ClpS is an adapter protein that delivers substrates to the ATP-dependent Clp protease, and here it is the target of a nanobody (VHH). The site spans a stretch of strand and loop, a helix, and the loop and strand that follow that helix.

Target sequence: MGVMSIALPDVDREVQQRESPEHPAVWQTVVWNDPVNLMSYVVHVFRSYFGFSTDRATALMMDVHERGHAVVAEGPREQMELHAQAMHDYGLWATVRRIPR

Starting nanobody: EVQLVESGGGLVQAGGSLRLFCAASGFTVSGASIAWLRQAPGKRREWVALIVSNGHTEYADSVKDRFTISRDNAKNTVSLQMNSLKPEDTAIYFCARNAKPGTLLWGQGTQVTVSS

The two are predicted to dock like this:
Amino acid sequence: MGVMSIALPDVDREVQQRESPEHPAVWQTVVWNDPVNLMSYVVHVFRSYFGFSTDRATALMMDVHERGHAVVAEGPREQMELHAQAMHDYGLWATVRRIPR
Amino acid sequence: EVQLVESGGGLVQAGGSLRLFCAASGFTVSGASIAWLRQAPGKRREWVALIVSNGHTEYADSVKDRFTISRDNAKNTVSLQMNSLKPEDTAIYFCARNAKPGTLLWGQGTQVTVSS
């Protein structure tokens, strides 16, 4: 970084968090643990709705059970919200969160 | 029987506040994961806030820093404090919990209308 950048006019106030239109946010669907649903039912939902292999669905279910939650999808906001709604239809709690890129 | 009853809805001007209550009967809220969801006219029902059994809270991006979900174990209620309300917050608000494997239990809902 050259000394030439010092010659530019300085902005007195910084905005610490700016989202650029060039870097759209990635959204996640997160499934949360609950004391009602059986582990085998959670695996069934992950396989049936997302089409995961048994190994992947089981690993994600173990995250839900042991860590309290698991990320089951990433992508555009609208699709992640549709996934969360589908989880609610299956009787699982799911949320949508933005991750900064 | 297990029931959830929402209350506290009403008409409020934009920028105002409301507090919603979800009264539980037939179970204790302290061991449950409970969510608030809402449905605006012509739209699908969407989640708003979740309080997990261990006390963790999660919020939809559209309501972060404006809404607060909390649990009152002594009154066996969950509440939703809604600040800085906007017309787009207008909806029927529902609370819900896991009832049986594969099934959520919903209340009947309480209307919130935010006028501009």
């Amino acid at each position: 970084m050259g000394v030439m950048s010092i010659a530019l006019p300085d902005v007195d106030r910084e905005v610490q968090q700016r989202e650029s239109p060039e870097h759209p946010a990635v959204w996640q669907t997160v499934v949360w643990n609950d004391p009602v649903n059986l582990m085998s039912y959670v695996v069934h939902v992950f396989r049936s709705y997302f089409g995961f292999s048994t190994d992947r669905a089981t690993a994600l279910m173990m995250d839900v059970h042991e860590r309290g939650h698991a990320v089951v999808a990433e992508g555009p906001r609208e699709q992640m919200e549709l996934h969360a709604q589908a989880m609610h239809d299956y009787g699982l709690w799911a949320t949508v969160r933005r991750i900064p890129r | 029987e297990v029931q959830l009853v929402e209350s506290g809805g009403g008409l409020v001007q934009a920028g105002g506040s409301l507090r919603l209550f979800c009264a539980a009967s037939g179970f204790t809220v302290s061991g449950a994961s409970i969510a608030w969801l809402r449905q605006a006219p012509g739209k699908r029902r969407e989640w708003v806030a979740l309080i997990v059994s261990n006390g963790h809270t999660e919020y939809a991006d559209s309501v972060k820093d404006r809404f607060t979900i909390s649990r009152d174990n002594a009154k066996n209620t969950v509440s939703l404090q809604m600040n800085s309300l906007k017309p787009e917050d207008t909806a029927i608000y529902f609370c819900a919990r896991n009832a049986k494997p594969g099934t959520l239990l919903w209340g009947q809902g309480t209307q919130v209308t935010v006028s501009s």

Residues are numbered sequentially along each chain, not by an antibody scheme. On the target, the site includes Trp32 through Asn37, the helix face from Glu78 to Tyr90, and Gly91 through Arg98. Nothing here comes from a binding experiment; every structure and outcome is computed. Each candidate carries one or more swaps in the nanobody and is compared with the incumbent, the best design so far.

S33N, in CDR1, is predicted to bind more weakly than the starting design. The binder's Ser33 hydrogen-bonds through its backbone to target Trp93, whereas asparagine rests against that tryptophan and bonds to the backbone of the target's own Asn33. Elsewhere, binder Arg44 loses its bond to target Gln85, and binder Trp47 and Leu50 lose contact with target His88 and Trp93, respectively. These losses may outweigh the new bond.

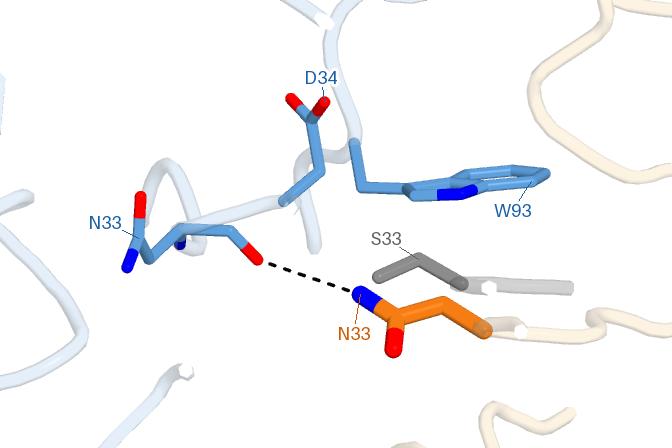
S33N with target Asn33, Asp34 and Trp93, showing the old side chain in gray, the new one in orange and target residues in blue. Only one of the repeated predictions is pictured each time, with dashes for its possible hydrogen bonds; the description keeps to bonds found in a majority of the models.

L104P, in CDR3, has a strongly negative predicted effect. Binder Leu104 lies against target His88, Gly91 and Trp93, and with proline there the complex cannot be modelled reliably. Proline shortens the hydrophobic reach and constrains the backbone, and either could be responsible.

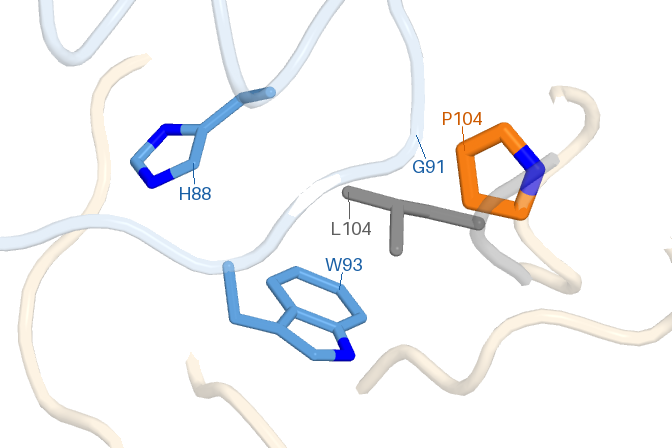
L104P with target His88, Gly91 and Trp93.

L50I, in CDR2, makes a poorer predicted binder. The binder's leucine touches target Trp32, Trp93 and Thr95, while isoleucine keeps only Trp93. The two are equal in size, so branching closer to the backbone probably suits this surface less well.

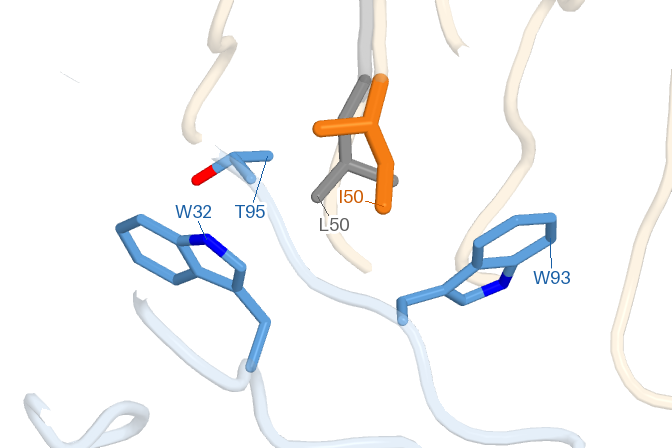
L50I with target Trp32, Trp93 and Thr95.

G31W/S33N, both in CDR1, is predicted to bind more weakly. Despite its bulk, the binder's new Trp31 only grazes target Pro35, as glycine does. Binder Asn33 makes the same contacts as in the single swap, and the tryptophan brings no rescue.

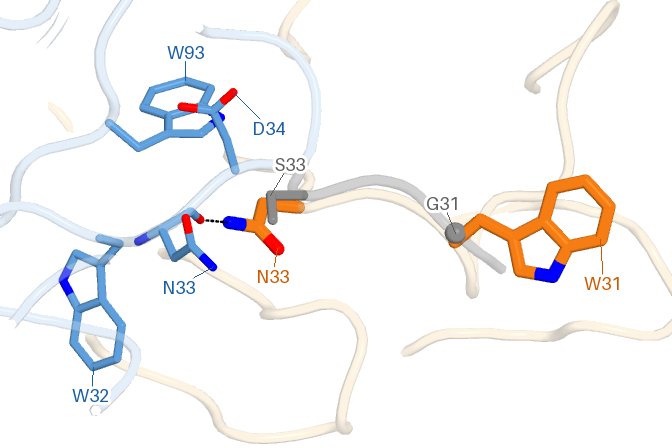
G31W/S33N with target Trp32, Asn33, Asp34 and Trp93.

S53Y, in CDR2, is predicted to bind much more tightly and becomes the incumbent. Binder Ser53 has no consistent contact with the target. Tyrosine reaches across target Asn33, Asp34 and Pro35 and hydrogen-bonds to Asn33. A broad ring with a polar tip seems well suited to this partly polar loop, enough to offset the loss of binder Arg44's bond to target Gln85 and binder Val52's contact with target Trp32.

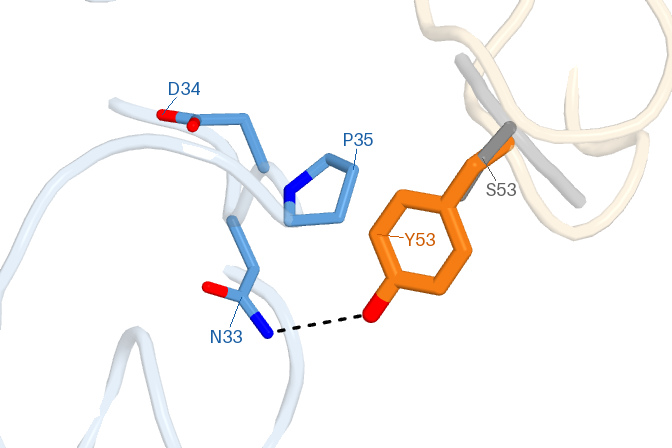
S53Y with target Asn33, Asp34 and Pro35.

L50Y/L104R, spanning CDR2 and CDR3, is a far poorer predicted binder. Both of the binder's leucines sit against target Trp93, and without them no dependable binding pose emerges. Tyrosine may crowd the first spot and arginine may bury a charge in the second, but their effects cannot be separated.

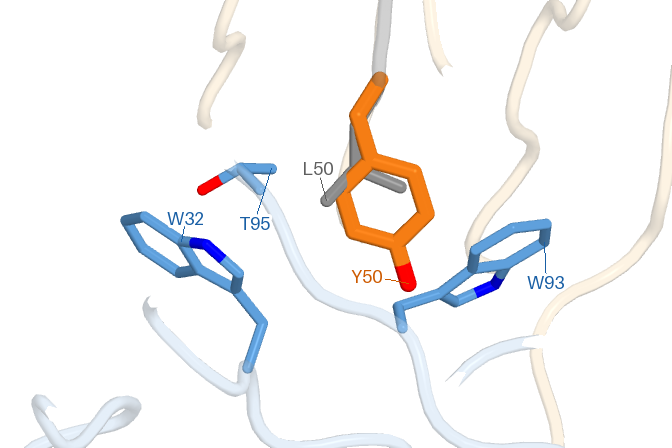
L50Y, from L50Y/L104R, laid onto the incumbent's pose with target Trp32, Trp93 and Thr95.

S33N, now made alongside binder Tyr53, has a positive predicted effect and is carried forward. Asparagine again trades serine's backbone bond to target Trp93 for a bond to the backbone of target Asn33, and this time it touches Asp34 as well as Trp93. Binder Asn98 shifts its packing from target Asp34 to Trp93, while binder Leu37 and Ala96 lose contact with that tryptophan. Only Tyr53 distinguishes this background from the earlier one, so it may hold the nanobody where asparagine fits the target loop better.

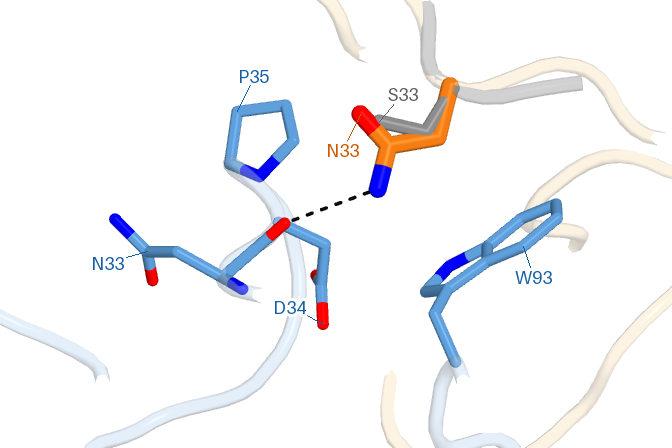
S33N with target Asn33, Asp34, Pro35 and Trp93.

G31N/I34R, both in CDR1, is predicted to bind more tightly, and both swaps join the incumbent. Binder Asn31 settles against target Pro35, which glycine hardly reaches, while Arg34 is as marginal to target Trp93 as isoleucine is. Further off, binder Asp61 gains a hydrogen bond to the backbone of target Arg98, and binder Asn98 now touches and bonds to target Asp34. Neither swap is tested alone, so the gain belongs to the pair.

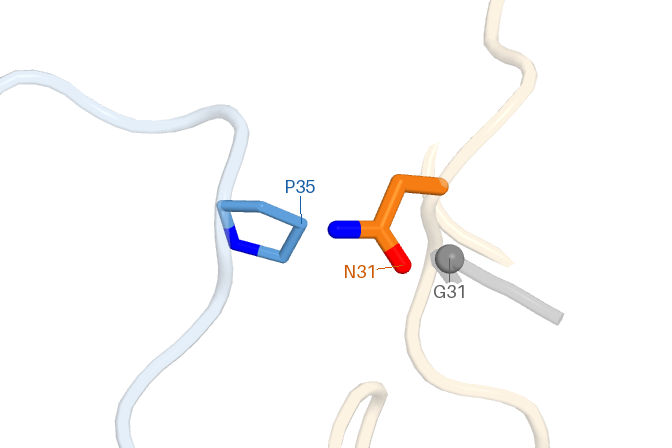
G31N, from G31N/I34R, with target Pro35.

For E58S/T103N, in CDR2 and CDR3, the predicted effect is strongly negative. Binder Glu58 lies against target Trp32, and the shorter serine all but loses that contact. At binder position 103, threonine and asparagine alike only brush target Tyr90 and Gly91. Reduced cover of Trp32 is a plausible cause, though the second swap may contribute.

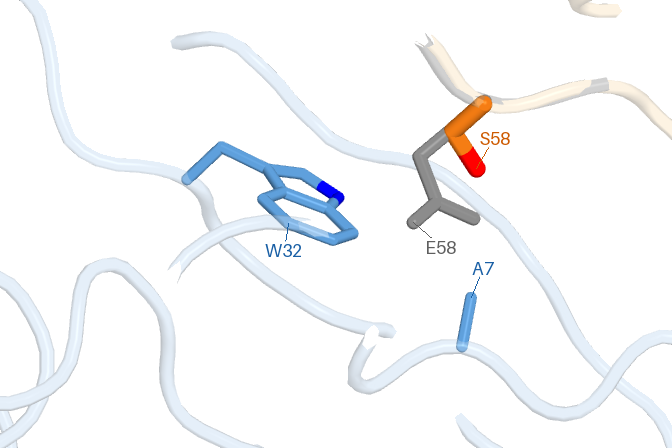
E58S, from E58S/T103N, with the old binder laid onto the new pose and target Ala7 and Trp32 drawn.

N33H is predicted to bind far more weakly. Histidine keeps the bond to the backbone of target Asn33 and the contacts with Asp34 and Trp93. However, binder Tyr53 loses both its bond and its packing to target Asn33, and binder Asn98 no longer packs against target Asp34. The larger ring may be displacing its neighbors.

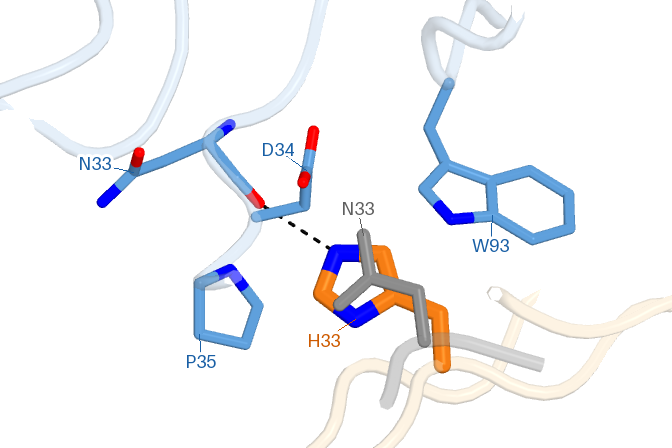
N33H with target Asn33, Asp34, Pro35 and Trp93.

N33Q also yields a much poorer predicted binder. Glutamine offers the same amide and reaches the same target residues as asparagine. Binder Ala96 regains target Trp93, but binder Asn98 loses its bond and packing to target Asp34. One extra methylene may be too long for the space, although the contacts do not fully explain so large a drop.

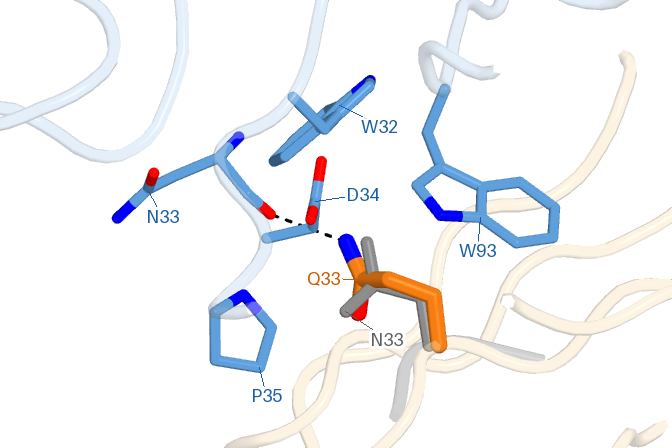
N33Q with target Trp32, Asn33, Asp34, Pro35 and Trp93.

With N33V, predicted binding is much weaker. Valine still touches target Asp34 and Trp93, but its nonpolar side chain cannot bond to the backbone of target Asn33. Binder Leu50 also leaves target Trp32, and binder Asn98 loses its bond to Asp34. Together with histidine and glutamine, this suggests that the position needs both compact size and a polar group.

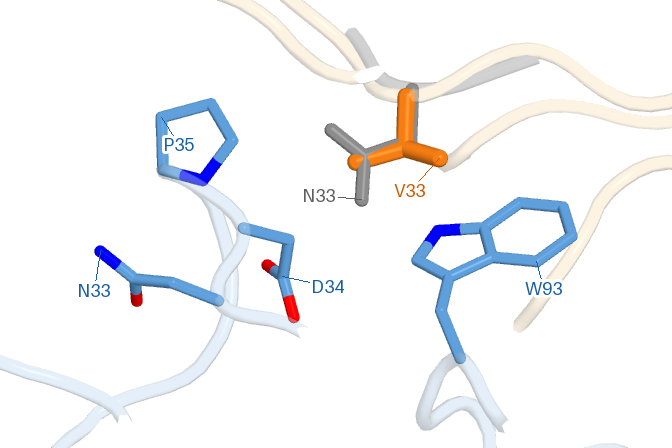
N33V with target Asn33, Asp34, Pro35 and Trp93.

L50W has a large negative predicted effect. Tryptophan touches target Trp32, Trp93 and Thr95, just as leucine does, and the losses appear elsewhere. Binder Arg44 gives up a salt bridge with target Glu78, and binder Asp61 and Asn98 lose their bonds to target Arg98 and Asp34, respectively. A bulky ring here may shift the whole nanobody.

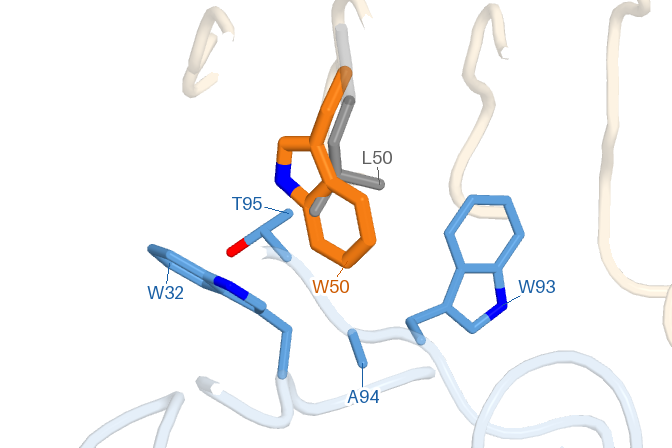
L50W with target Trp32, Trp93, Ala94 and Thr95.

Y53P is predicted to bind much more weakly. Proline makes no lasting contact where the binder's tyrosine covers target Asn33, Asp34 and Pro35. Binder Asn31 also comes away from target Pro35, and binder Asp61 from target Arg98. As with serine, the side chain is probably too short to reach the loop, and proline may distort CDR2 as well.

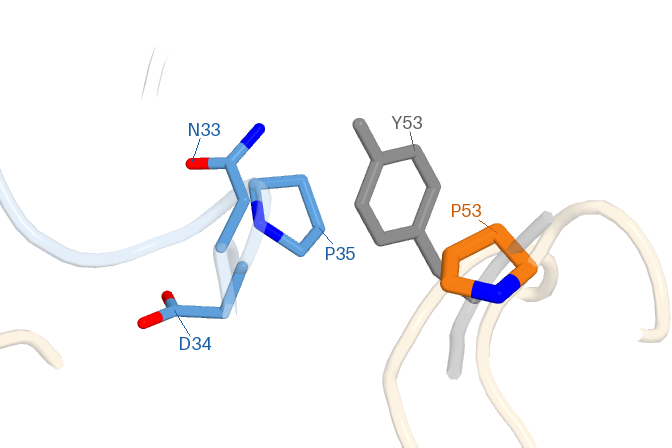
Y53P with target Asn33, Asp34 and Pro35.

N33Q/H56E, in CDR1 and CDR2, is a far poorer predicted binder. Glutamine again keeps asparagine's contacts, while glutamate at binder position 56 loses the contact that histidine makes with target Trp32. Binder Ala96 gains target Trp93, but binder Asn31 leaves target Pro35 and binder Asn98 loses its bond to target Asp34. Because N33Q alone already carries a large predicted penalty, the cost of H56E remains unknown.

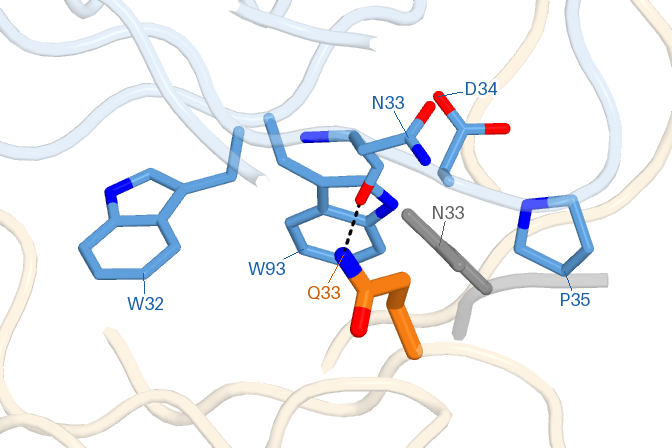
N33Q, from N33Q/H56E, with target Trp32, Asn33, Asp34, Pro35 and Trp93.

The predicted effect of E58L is strongly negative. Leucine stays against target Trp32, as glutamate does, yet binder Trp47 loses contact with target Val96, binder Leu50 with target Thr95, and binder Asn98 loses its bond to target Asp34. Touching Trp32 is apparently not enough. Glutamate's unbranched stem or its charge may matter, but the contacts do not say which.

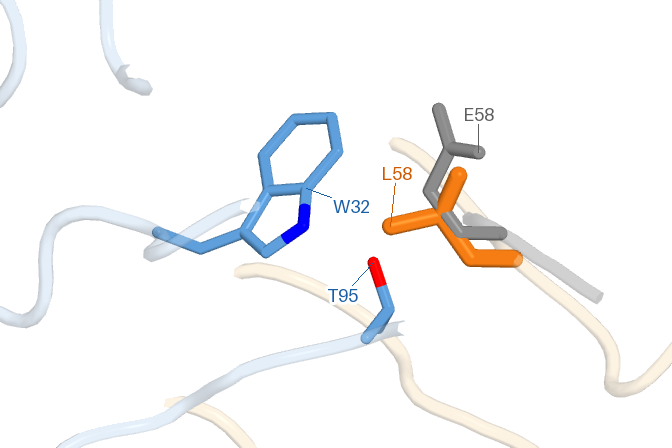
E58L with target Trp32 and Thr95.

N98L, in CDR3, leaves predicted binding about the same, and the incumbent stays. Binder Asn98 hydrogen-bonds to target Asp34 and Trp93 and touches Val36, whereas leucine gives up those bonds and lies against Asp34, Val36, Asn37 and Gly91. Other contacts are exchanged too: binder Trp47 gains target His88, for example, while binder Arg44 loses its salt bridge. Packing seems to compensate for the missing bonds, so losing the Asp34 bond probably does not by itself explain the earlier declines.

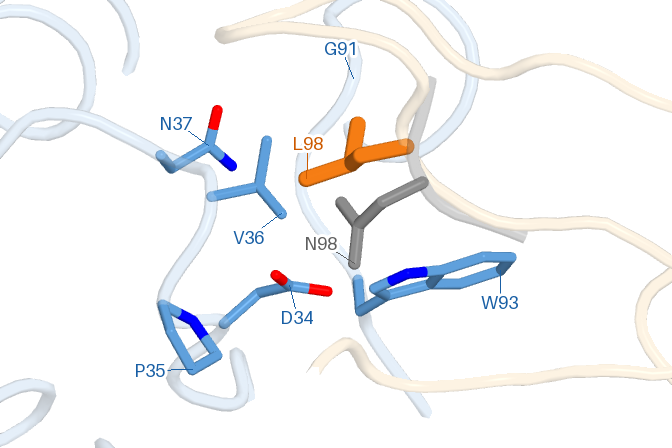
N98L with target Asp34, Pro35, Val36, Asn37, Gly91 and Trp93.

The best design overall carries G31N/S33N/I34R/S53Y. It is predicted to bind much more tightly than the starting nanobody, and its interface is modelled with confidence.

Final nanobody: EVQLVESGGGLVQAGGSLRLFCAASGFTVSNANRAWLRQAPGKRREWVALIVYNGHTEYADSVKDRFTISRDNAKNTVSLQMNSLKPEDTAIYFCARNAKPGTLLWGQGTQVTVSS

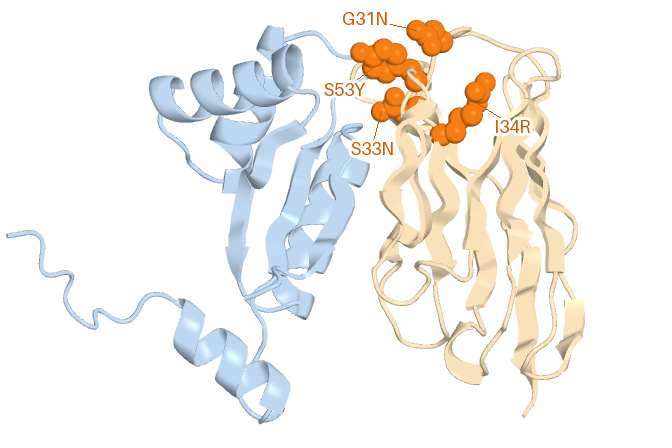
The whole final complex, with the target in pale blue, the binder in pale orange and side chains that differ from the start as orange spheres.

The predictions favor a binder that covers the target's Asn33 to Pro35 loop while keeping a close fit around its Trp32 and Trp93. On the loop, they favor tyrosine at binder position 53, where a ring can pack and hydrogen-bond at once. They favor the short amide of asparagine at binder position 33, but only with Tyr53 present. Binder Asn31 and Arg34 help as a pair, and position 98 accepts either asparagine or leucine.

Around the target's tryptophans, the predictions favor keeping binder Leu50, Glu58 and Leu104. The framework extends the modelled interface, with binder Arg44 pairing with target Glu78 and binder Trp47 and Asp61 bonding to the backbone of target Val96 and Arg98, respectively. In the binder, the changes to avoid are proline at 53 or 104, isoleucine or a bulky aromatic at 50, a larger or nonpolar side chain at 33, and leucine at 58, with serine there also suspect.